# Tuning a Two-Helix Minibinder Against an Exonuclease VII Small Subunit

Target, the exodeoxyribonuclease 7 small subunit from Syntrophomonadaceae bacterium (possibly one domain of it): MSFEKDYNRLQEIVKKLEEGDLPLQTSLELFEEGIGLFRRCQEELSKAEGKISQLIKSVDQGWEPVPLDLTGGRERD
Starting binder, a 91-residue minibinder: SRRRRRREGEEEEEEEEREEKRREARSIISELRSLREDAKSLARSLLSRLRSLSSASSEEASEEEKKRKKKLVSRLETLIPISDAMSEALQ

Folding the sequences together gives this model.
Amino acid sequence: MSFEKDYNRLQEIVKKLEEGDLPLQTSLELFEEGIGLFRRCQEELSKAEGKISQLIKSVDQGWEPVPLDLTGGRERD
Amino acid sequence: SRRRRRREGEEEEEEEEREEKRREARSIISELRSLREDAKSLARSLLSRLRSLSSASSEEASEEEKKRKKKLVSRLETLIPISDAMSEALQ
Repeated sequence: MSFEKDYNRLQEIVKKLEEGDLPLQTSLELFEEGIGLFRRCQEELSKAEGKISQLIKSVDQGWEPVPLDLTGGRERD
Repeated sequence: SRRRRRREGEEEEEEEEREEKRREARSIISELRSLREDAKSLARSLLSRLRSLSSASSEEASEEEKKRKKKLVSRLETLIPISDAMSEALQ
């Protein structure tokens, strides 16, 4: 959710900077905001990728880290 | 074994569910990669524009603004990691 907002804002900023001759101060503020948004986008994508990678590892291997429990993790009793 | 008994039906359903999760995960990863490339493309556009800004308006830029611009360039260059696509093709 917040990724989509950040990405859309970043996209809008890029378009603004490409379109017009903005005042220099305005352009620098937009660049700074855009860089922050890109950083957030990268962080959100990395988090999502990490979660999915962990999910795939769990599914592909069928294993879960057995928490040193050899004492009764198998049978439900 | 592998015969279709009731218990094997349950194992088959589990395997099918596992395969479906795998497909979903791959689709999500593909989408994440595409989004990462799009975001990197936007960041590269920012960097290119920021560098051009220096050439075009350096007459009006104060020293403070020039410093701010250089800091922003450095941040972008740090934030735009080398992507997988580049690591594949380039050595």

The target pairs with a large subunit to form exonuclease VII, which degrades single-stranded DNA. All structures and outcomes below were computed from models of the two proteins together; nothing was measured.

The modeled site was a long helical surface. Target residues Phe3, Tyr7, Leu10, Val14, Phe31, Ile35, Phe38, Leu45, Ile52, Ile56 and Val59 gave it a greasy stripe, edged by charged Glu18, Glu32, Arg39, Glu49 and Asp60. Binder helix 1 ran along most of this stripe, with Leu42 and Leu46 near its middle. Helix 2 covered Leu24, Leu28, Ile35 and Phe38. Each variant below was built on the working design, meaning the best predicted design so far.

## 1. E65R and L79D

This variant was a poorer predicted binder, so the starting sequence remained the working design. On helix 2, Leu79 had rested against target Phe38 and Arg39. Asp79 still touched Phe38 and gained a salt bridge with Arg39, while Arg65 kept Glu65's contacts with Leu24 and Leu28. Perhaps a charge beside greasy Phe38 cost more than the salt bridge returned, though the two changes were not separated.

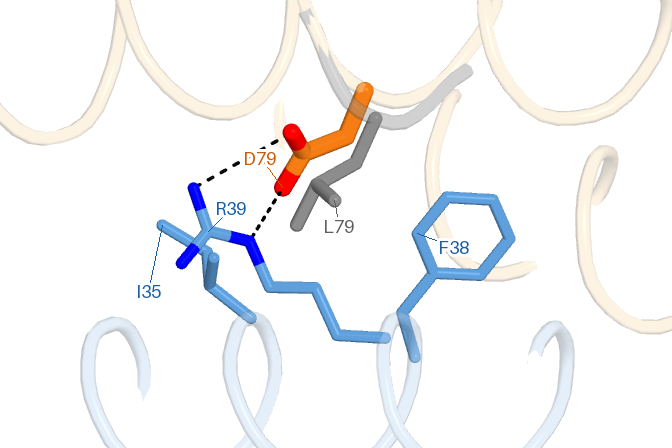
Close-up of L79D, with the old side chain in gray, the new one in orange, and target residues Ile35, Phe38 and Arg39 in blue. Throughout, dashed lines are the polar contacts of just the one model drawn; the description keeps to bonds found in a majority of the models.

## 2. R36H, K40R, S57D and A61G

The combination was predicted to be deleterious, and the working design stood. Arg36, on helix 1, had hydrogen-bonded to target Gln42 and formed a salt bridge with Glu49; His36 touched only Leu45. Arg40 held Phe38 more loosely than Lys40 had, and loop positions 57 and 61 had little contact to lose. Arg49 gained a salt bridge with Glu18. The lost charge pairing at Glu49 is a likely reason, since histidine is often neutral.

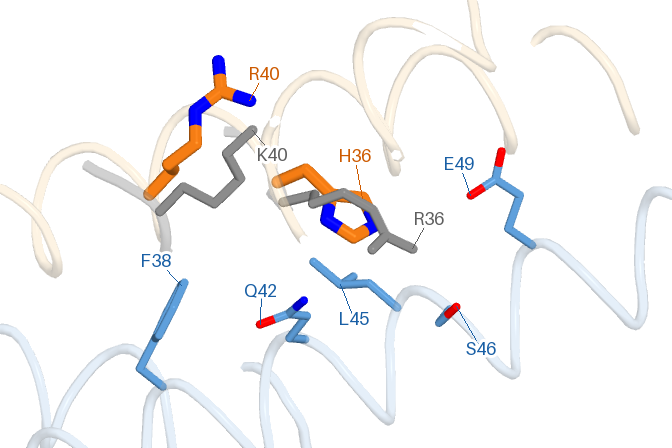
Close-up of R36H and K40R near target residues Phe38, Gln42, Leu45, Ser46 and Glu49.

## 3. R18G, L42R, L46Y and L79I

With these four changes the design was expected to be a much weaker binder, and it was set aside. The model gave no dependable placement, so the new contacts cannot be read. Before, Leu42 had sat among target Tyr7, Leu10, Gln11 and Val14, and Leu46 against Val14, Phe31 and Gly34. Arg18 had touched Val59, and Leu79 had met Phe38 and Arg39. A positive charge at position 42 probably suited that mostly greasy pocket badly, but the blame cannot be divided.

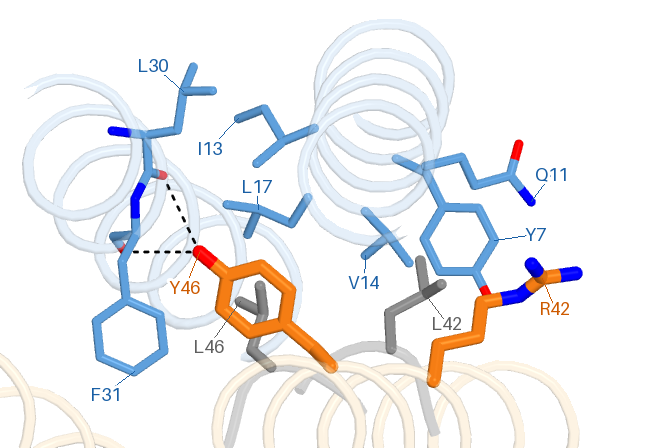
Close-up of L46Y and L42R with target residues Tyr7, Gln11, Ile13, Val14, Leu17, Leu30 and Phe31.

## 4. L42D and R68V

Here too the variant was a far poorer predicted binder, leaving the working design unchanged. No reliable pose emerged. Leu42 had filled the pocket of target Tyr7, Leu10, Gln11 and Val14, while Arg68, on helix 2, had rested on Leu28. An acidic side chain would be costly to bury among greasy neighbors, which may explain much of the drop, though R68V could have contributed.

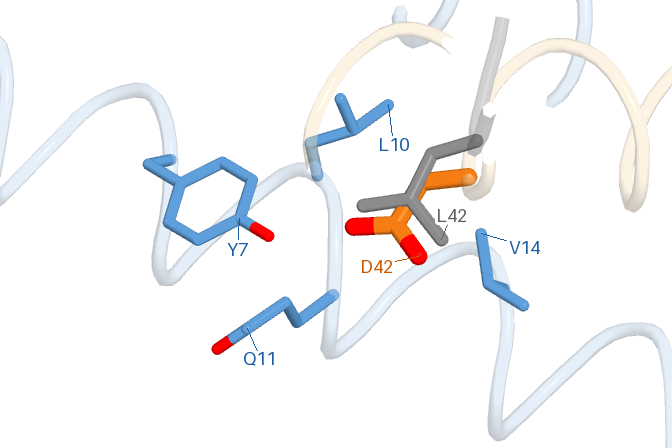
Close-up of L42D with target residues Tyr7, Leu10, Gln11 and Val14.

## 5. K21E, R36Y, L46E and R49S

This set was predicted to be strongly deleterious and was not kept. Again the complex could not be placed with confidence. Three of the four helix 1 positions had been working: Arg36 with target Gln42 and Glu49, Leu46 with Val14, Phe31 and Gly34, and Arg49 with Phe31, Leu17 and the Leu17 backbone. Lys21 had no steady contact. Putting a charge at position 46, against greasy residues, is one plausible cause among several.

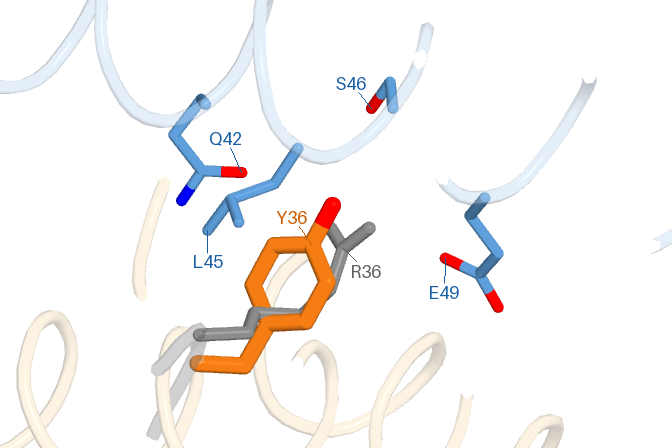
Close-up of R36Y, laid onto the earlier design's pose, with target residues Gln42, Leu45, Ser46 and Glu49.

## 6. A43S and L76I

Two modest changes made a much poorer predicted binder, and the working design was retained. Ala43, on helix 1, had lain against target Phe38; Leu76, on helix 2, against Ile35. Serine adds a polar group beside Phe38, which may be unwelcome, while isoleucine only reshapes a greasy side chain. With no trustworthy pose, the contacts do not explain so large a fall.

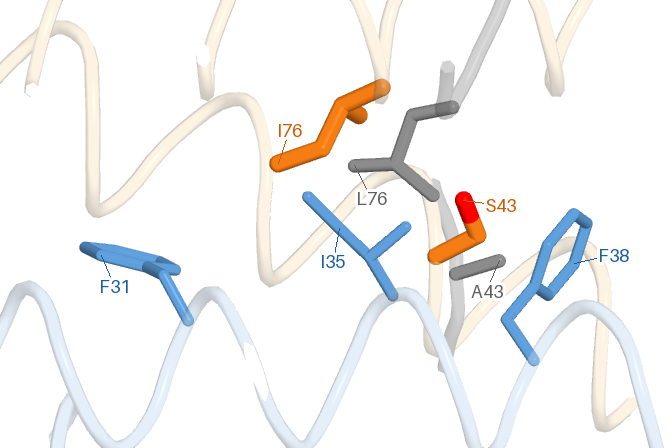
Close-up of L76I and A43S with target residues Phe31, Ile35 and Phe38.

## 7. R22K and E65Q

This pair was a better predicted binder and became the new working design. On helix 1, Lys22 kept Arg22's salt bridge with target Asp60 and its contact with Val59, and also reached Ile56. On helix 2, Gln65 still covered Leu24 and Leu28 and added a hydrogen bond to Gln25. Replacing an unpaired acid with a neutral, hydrogen-bonding side chain may have helped, but the gain belongs to the pair.

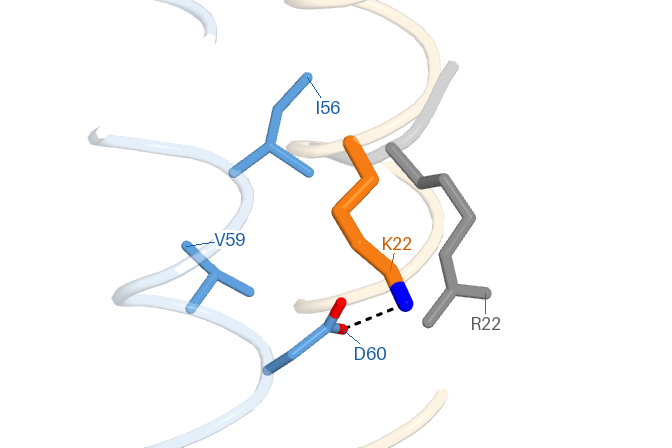
Close-up of R22K, with the old binder laid onto the new pose, near target residues Ile56, Val59 and Asp60.

## 8. R7Q and E8R

These changes were predicted to be neutral, so the working design carried on as it was. Both residues lay near the start of helix 1 and had no steady contact with the target before or after. Altering charge there probably mattered little because nothing on the target was close enough to respond.

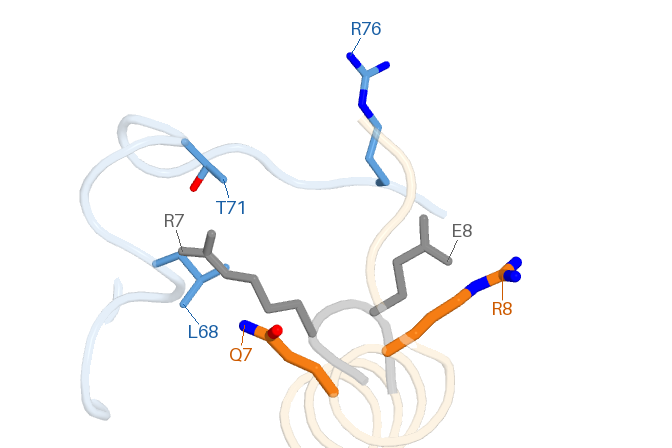
Close-up of R7Q and E8R with target residues Leu68, Thr71 and Arg76.

## 9. R18A, L32D, L35K and D38L

All on helix 1, these changes gave a variant expected to be a weaker binder, and it was dropped. Leu32 had covered target Ala48 and Glu49; Asp32 touched Leu45 instead and sat close to the like charge of Glu49. Ala18 lost Val59 but kept Trp63. Lys35 still met Phe3 and Leu45, and Leu38 still met Tyr7. Repulsion between Asp32 and Glu49 is a reasonable suspect, though not an isolated one.

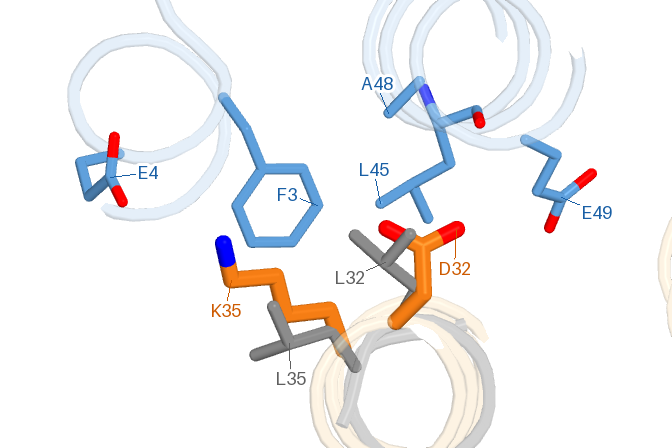
Close-up of L32D and L35K with target residues Phe3, Glu4, Leu45, Ala48 and Glu49.

## 10. R36E and L42Y

The double change was predicted to be severely deleterious, and the working design stayed in place. Arg36 had hydrogen-bonded to target Gln42 and Ser46, touched Leu45 and paired with Glu49. Leu42 had filled its usual pocket of Tyr7, Leu10, Gln11 and Val14. The new pose was unreliable, but Glu36 would swap an attraction to Glu49 for repulsion, and Tyr42 is bulkier than leucine. Either could have hurt.

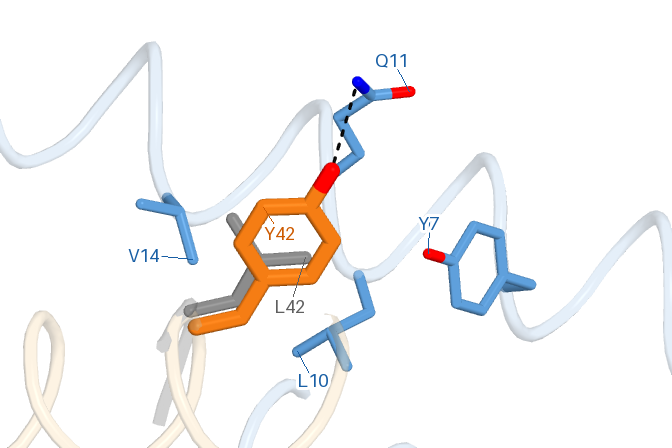
Close-up of L42Y with target residues Tyr7, Leu10, Gln11 and Val14.

## 11. R68T and K69P

On helix 2, this pair made a poorer predicted binder and was not adopted. Arg68 had touched target Leu28 and formed a salt bridge with Glu32; Thr68 kept only Leu28. Pro69 gained contact with Leu28, yet neighboring Gln65 lost both Leu28 and its hydrogen bond to Gln25. Proline fits poorly inside a helix, so K69P may have caused some of the damage.

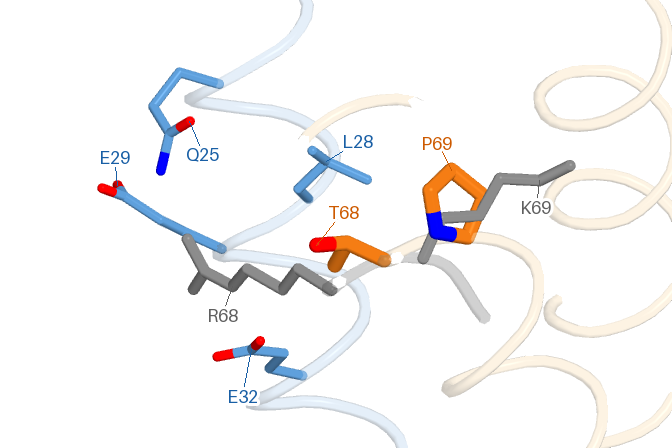
Close-up of R68T and K69P with target residues Gln25, Leu28, Glu29 and Glu32.

## 12. R7I, R26S, L53Y and L76W

This variant was expected to be a far weaker binder, so the working design held. Near the end of helix 1, Leu53 had touched target Leu24, Ser27, Leu28 and Phe31. Tyr53 kept only Ser27, with a new hydrogen bond to it. Trp76 spread from Ile35 onto Gly34 and Phe38, while positions 7 and 26 had offered little. One polar link probably did not repay the greasy contact lost at position 53, but bulky Trp76 is also a candidate.

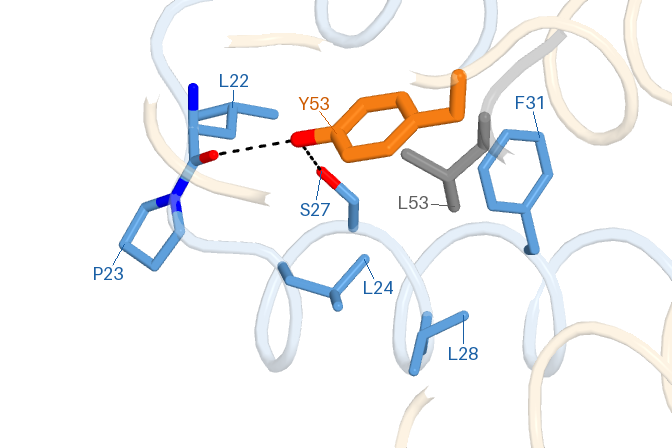
Close-up of L53Y with target residues Leu22, Pro23, Leu24, Ser27, Leu28 and Phe31.

## 13. R18I, I29V, L42A and S87Q

Together these changes were predicted to be deleterious, and none was carried forward. Ala42 kept only target Leu10, losing Tyr7, Gln11 and Val14. Val29 held Ile52 but lost Glu49 and Ser53; Ile18 held Val59 but lost Trp63. Gln87, on helix 2, gave up a faint touch on Glu49. Alanine was probably too small to fill the pocket at position 42, although the other trimmed contacts may have added to the loss.

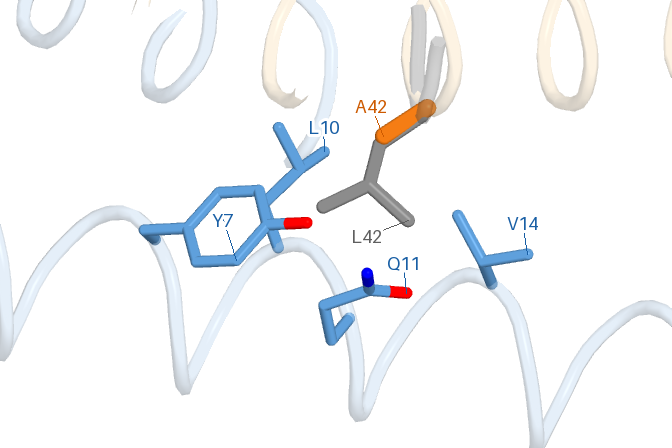
Close-up of L42A with target residues Tyr7, Leu10, Gln11 and Val14.

## 14. R18M, L32Y, L50N and Q65K

The result was a much poorer predicted binder, and the working design was unchanged. Tyr32 kept target Ala48 and Glu49 and added Leu45, and Met18 kept Val59. Asn50 still touched Phe31, but Arg49 and Leu53 no longer did. Lys65 lost Leu24 and the hydrogen bond to Gln25. A polar side chain at position 50 may sit badly against Phe31, though this set cannot prove it.

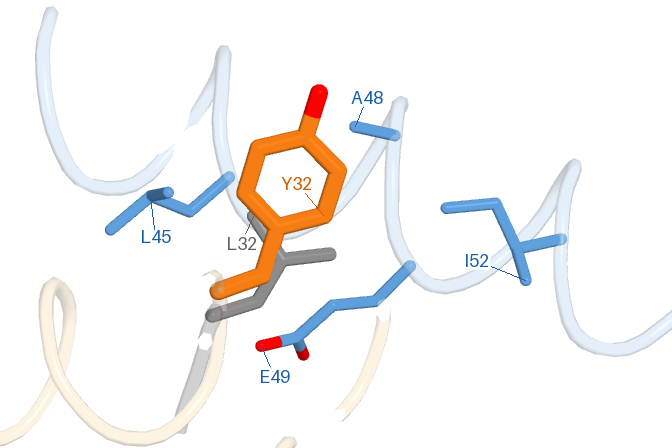
Close-up of L32Y with target residues Leu45, Ala48, Glu49 and Ile52.

## 15. R18Y, L53V, R68W and L90S

Taken together, these changes were predicted to be neutral, and the working design was kept. Tyr18 held target Val59 and gained a hydrogen bond to Asp60, but lost Trp63. Val53 kept Leu24 and Phe31. Trp68 gave up the salt bridge with Glu32 while touching Leu28, Glu29 and Glu32, and Ser90 kept Glu49, adding a hydrogen bond. Gains and losses may have balanced.

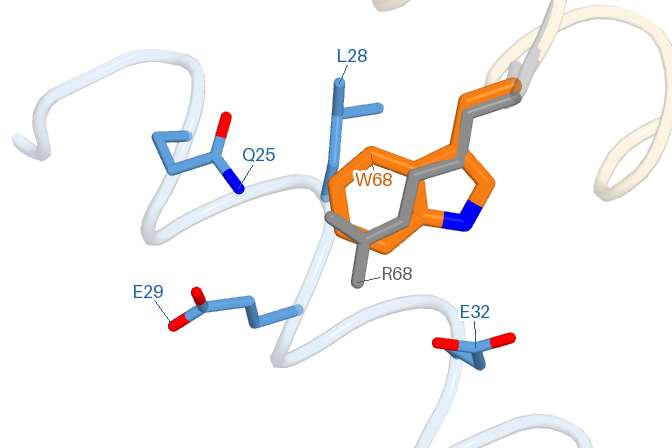
Close-up of R68W with target residues Gln25, Leu28, Glu29 and Glu32.

## 16. K21R, R49K, R75I and L76F

This was a poorer predicted binder, and the working design survived it. Arg49 had hydrogen-bonded to the backbone of target Leu17; Lys49 lost that bond but still touched Glu18 and Phe31. Ile75 kept Ile35 but lost Arg75's salt bridge with Glu32. Phe76 also kept Ile35, and Arg21 made only a faint contact with Glu64. The two missing polar links are the clearest losses.

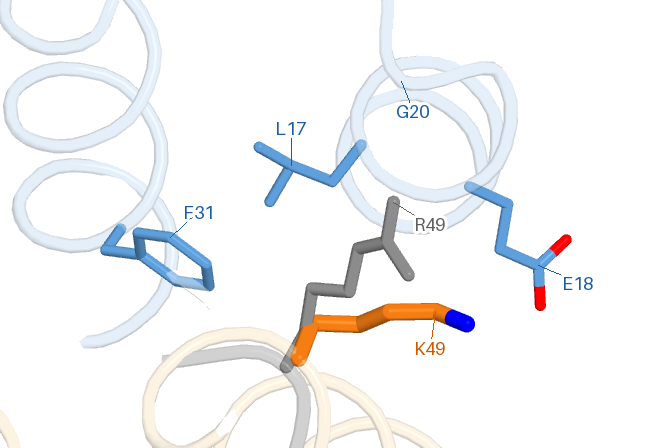
Close-up of R49K with target residues Leu17, Glu18, Gly20 and Phe31.

## 17. L42W, R49G, L50Q and L72M

The variant was expected to be a far weaker binder and was left behind. Its pose was not dependable. Leu42 had filled the Tyr7, Leu10, Gln11 and Val14 pocket, Arg49 had held the Leu17 backbone, Leu50 had met Phe31, and Leu72 had met Glu32 and Ile35. Tryptophan may be too large for position 42, but glycine at 49 also removes a whole working side chain.

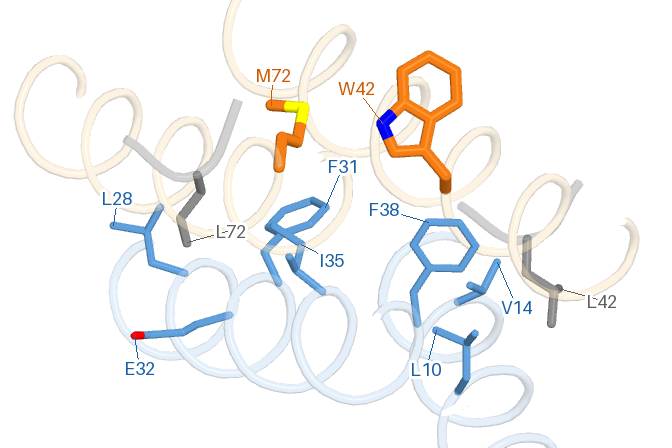
Close-up of L42W and L72M, laid onto the earlier design's pose, with target residues Leu10, Val14, Leu28, Phe31, Glu32, Ile35 and Phe38.

## 18. A25L, L35K, S45R and A61P

This variant was a better predicted binder, and all four changes entered the working design. On helix 1, Leu25 extended Ala25's contact with target Ile56 to Ile52 and Leu55. Lys35 kept Phe3 and Leu45 and added a salt bridge with Glu4. Arg45 touched Val14 and paired with Glu18, where Ser45 had made only slight contact. Pro61, in the loop, changed little. More greasy contact and two new charge pairs plausibly helped, without showing which mattered most.

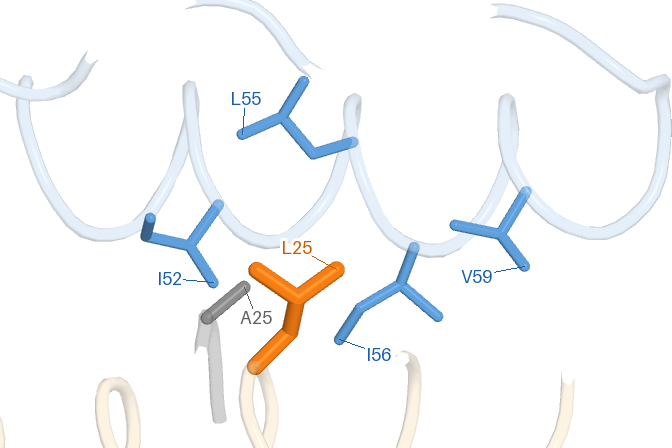
Close-up of A25L with target residues Ile52, Leu55, Ile56 and Val59.

## 19. A43S, L46I, P61K and L76M

This combination was predicted to be strongly deleterious, and the working design was kept. Ser43 still touched target Phe38. Ile46 kept Val14, Phe31 and Gly34 but lost Ile35, and Met76 kept Ile35 and added Phe38. Lys61 was as marginal as Pro61, while Gln65 lost its hydrogen bond to Gln25. These small shifts do not explain so large a fall.

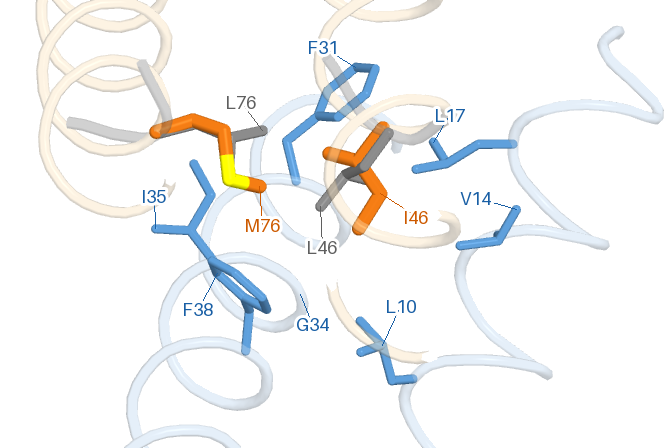
Close-up of L46I and L76M with target residues Leu10, Val14, Leu17, Phe31, Gly34, Ile35 and Phe38.

## The final design

The best predicted design was variant 18, which carries R22K, E65Q, A25L, L35K, S45R and A61P relative to the start. It was a better predicted binder than the starting design, with a confidently modeled interface.

Final binder: SRRRRRREGEEEEEEEEREEKKRELRSIISELRSKREDAKSLARRLLSRLRSLSSASSEEPSEEQKKRKKKLVSRLETLIPISDAMSEALQ

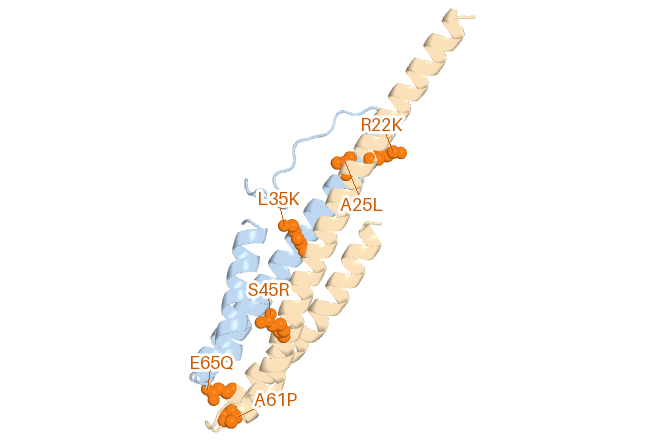
The whole final complex, with the target in pale blue, the binder in pale orange, and side chains that differ from the start as orange spheres.

## What this target wants from a binder

The predictions favor a greasy core on helix 1. Leucine at position 42 suits the pocket of target Tyr7, Leu10, Gln11 and Val14: arginine, aspartate, tyrosine, tryptophan and alanine all appeared in poorer predicted variants, though always with other changes. Leucine also looks best at 46 and 50, facing Phe31, and leucine at 25 is favored over Ile52, Leu55 and Ile56. Position 53 seems more tolerant, since valine appeared in a neutral set. On helix 2, keeping Leu76 and Leu79 is the safer choice, as is small Ala43 on helix 1 beside Phe38.

Around that core, the predictions favor side chains that answer the target's charges. Positive residues suit positions 22, 35, 36 and 45, near Asp60, Glu4, Glu49 and Glu18. Lysine at 35 appeared in both a poorer and a better set, so its value may depend on its companions. Arginine at 49 can hold the Leu17 backbone, and neutral glutamine at 65 looks preferable to the charged residues tried there.

What to avoid is charge in the greasy center, acid beside Glu49, and proline within helix 2. Positions 7 and 8 offer little leverage. Because most changes were tested in groups, these are leanings to test one at a time, and whether any of these designs truly binds remains unknown.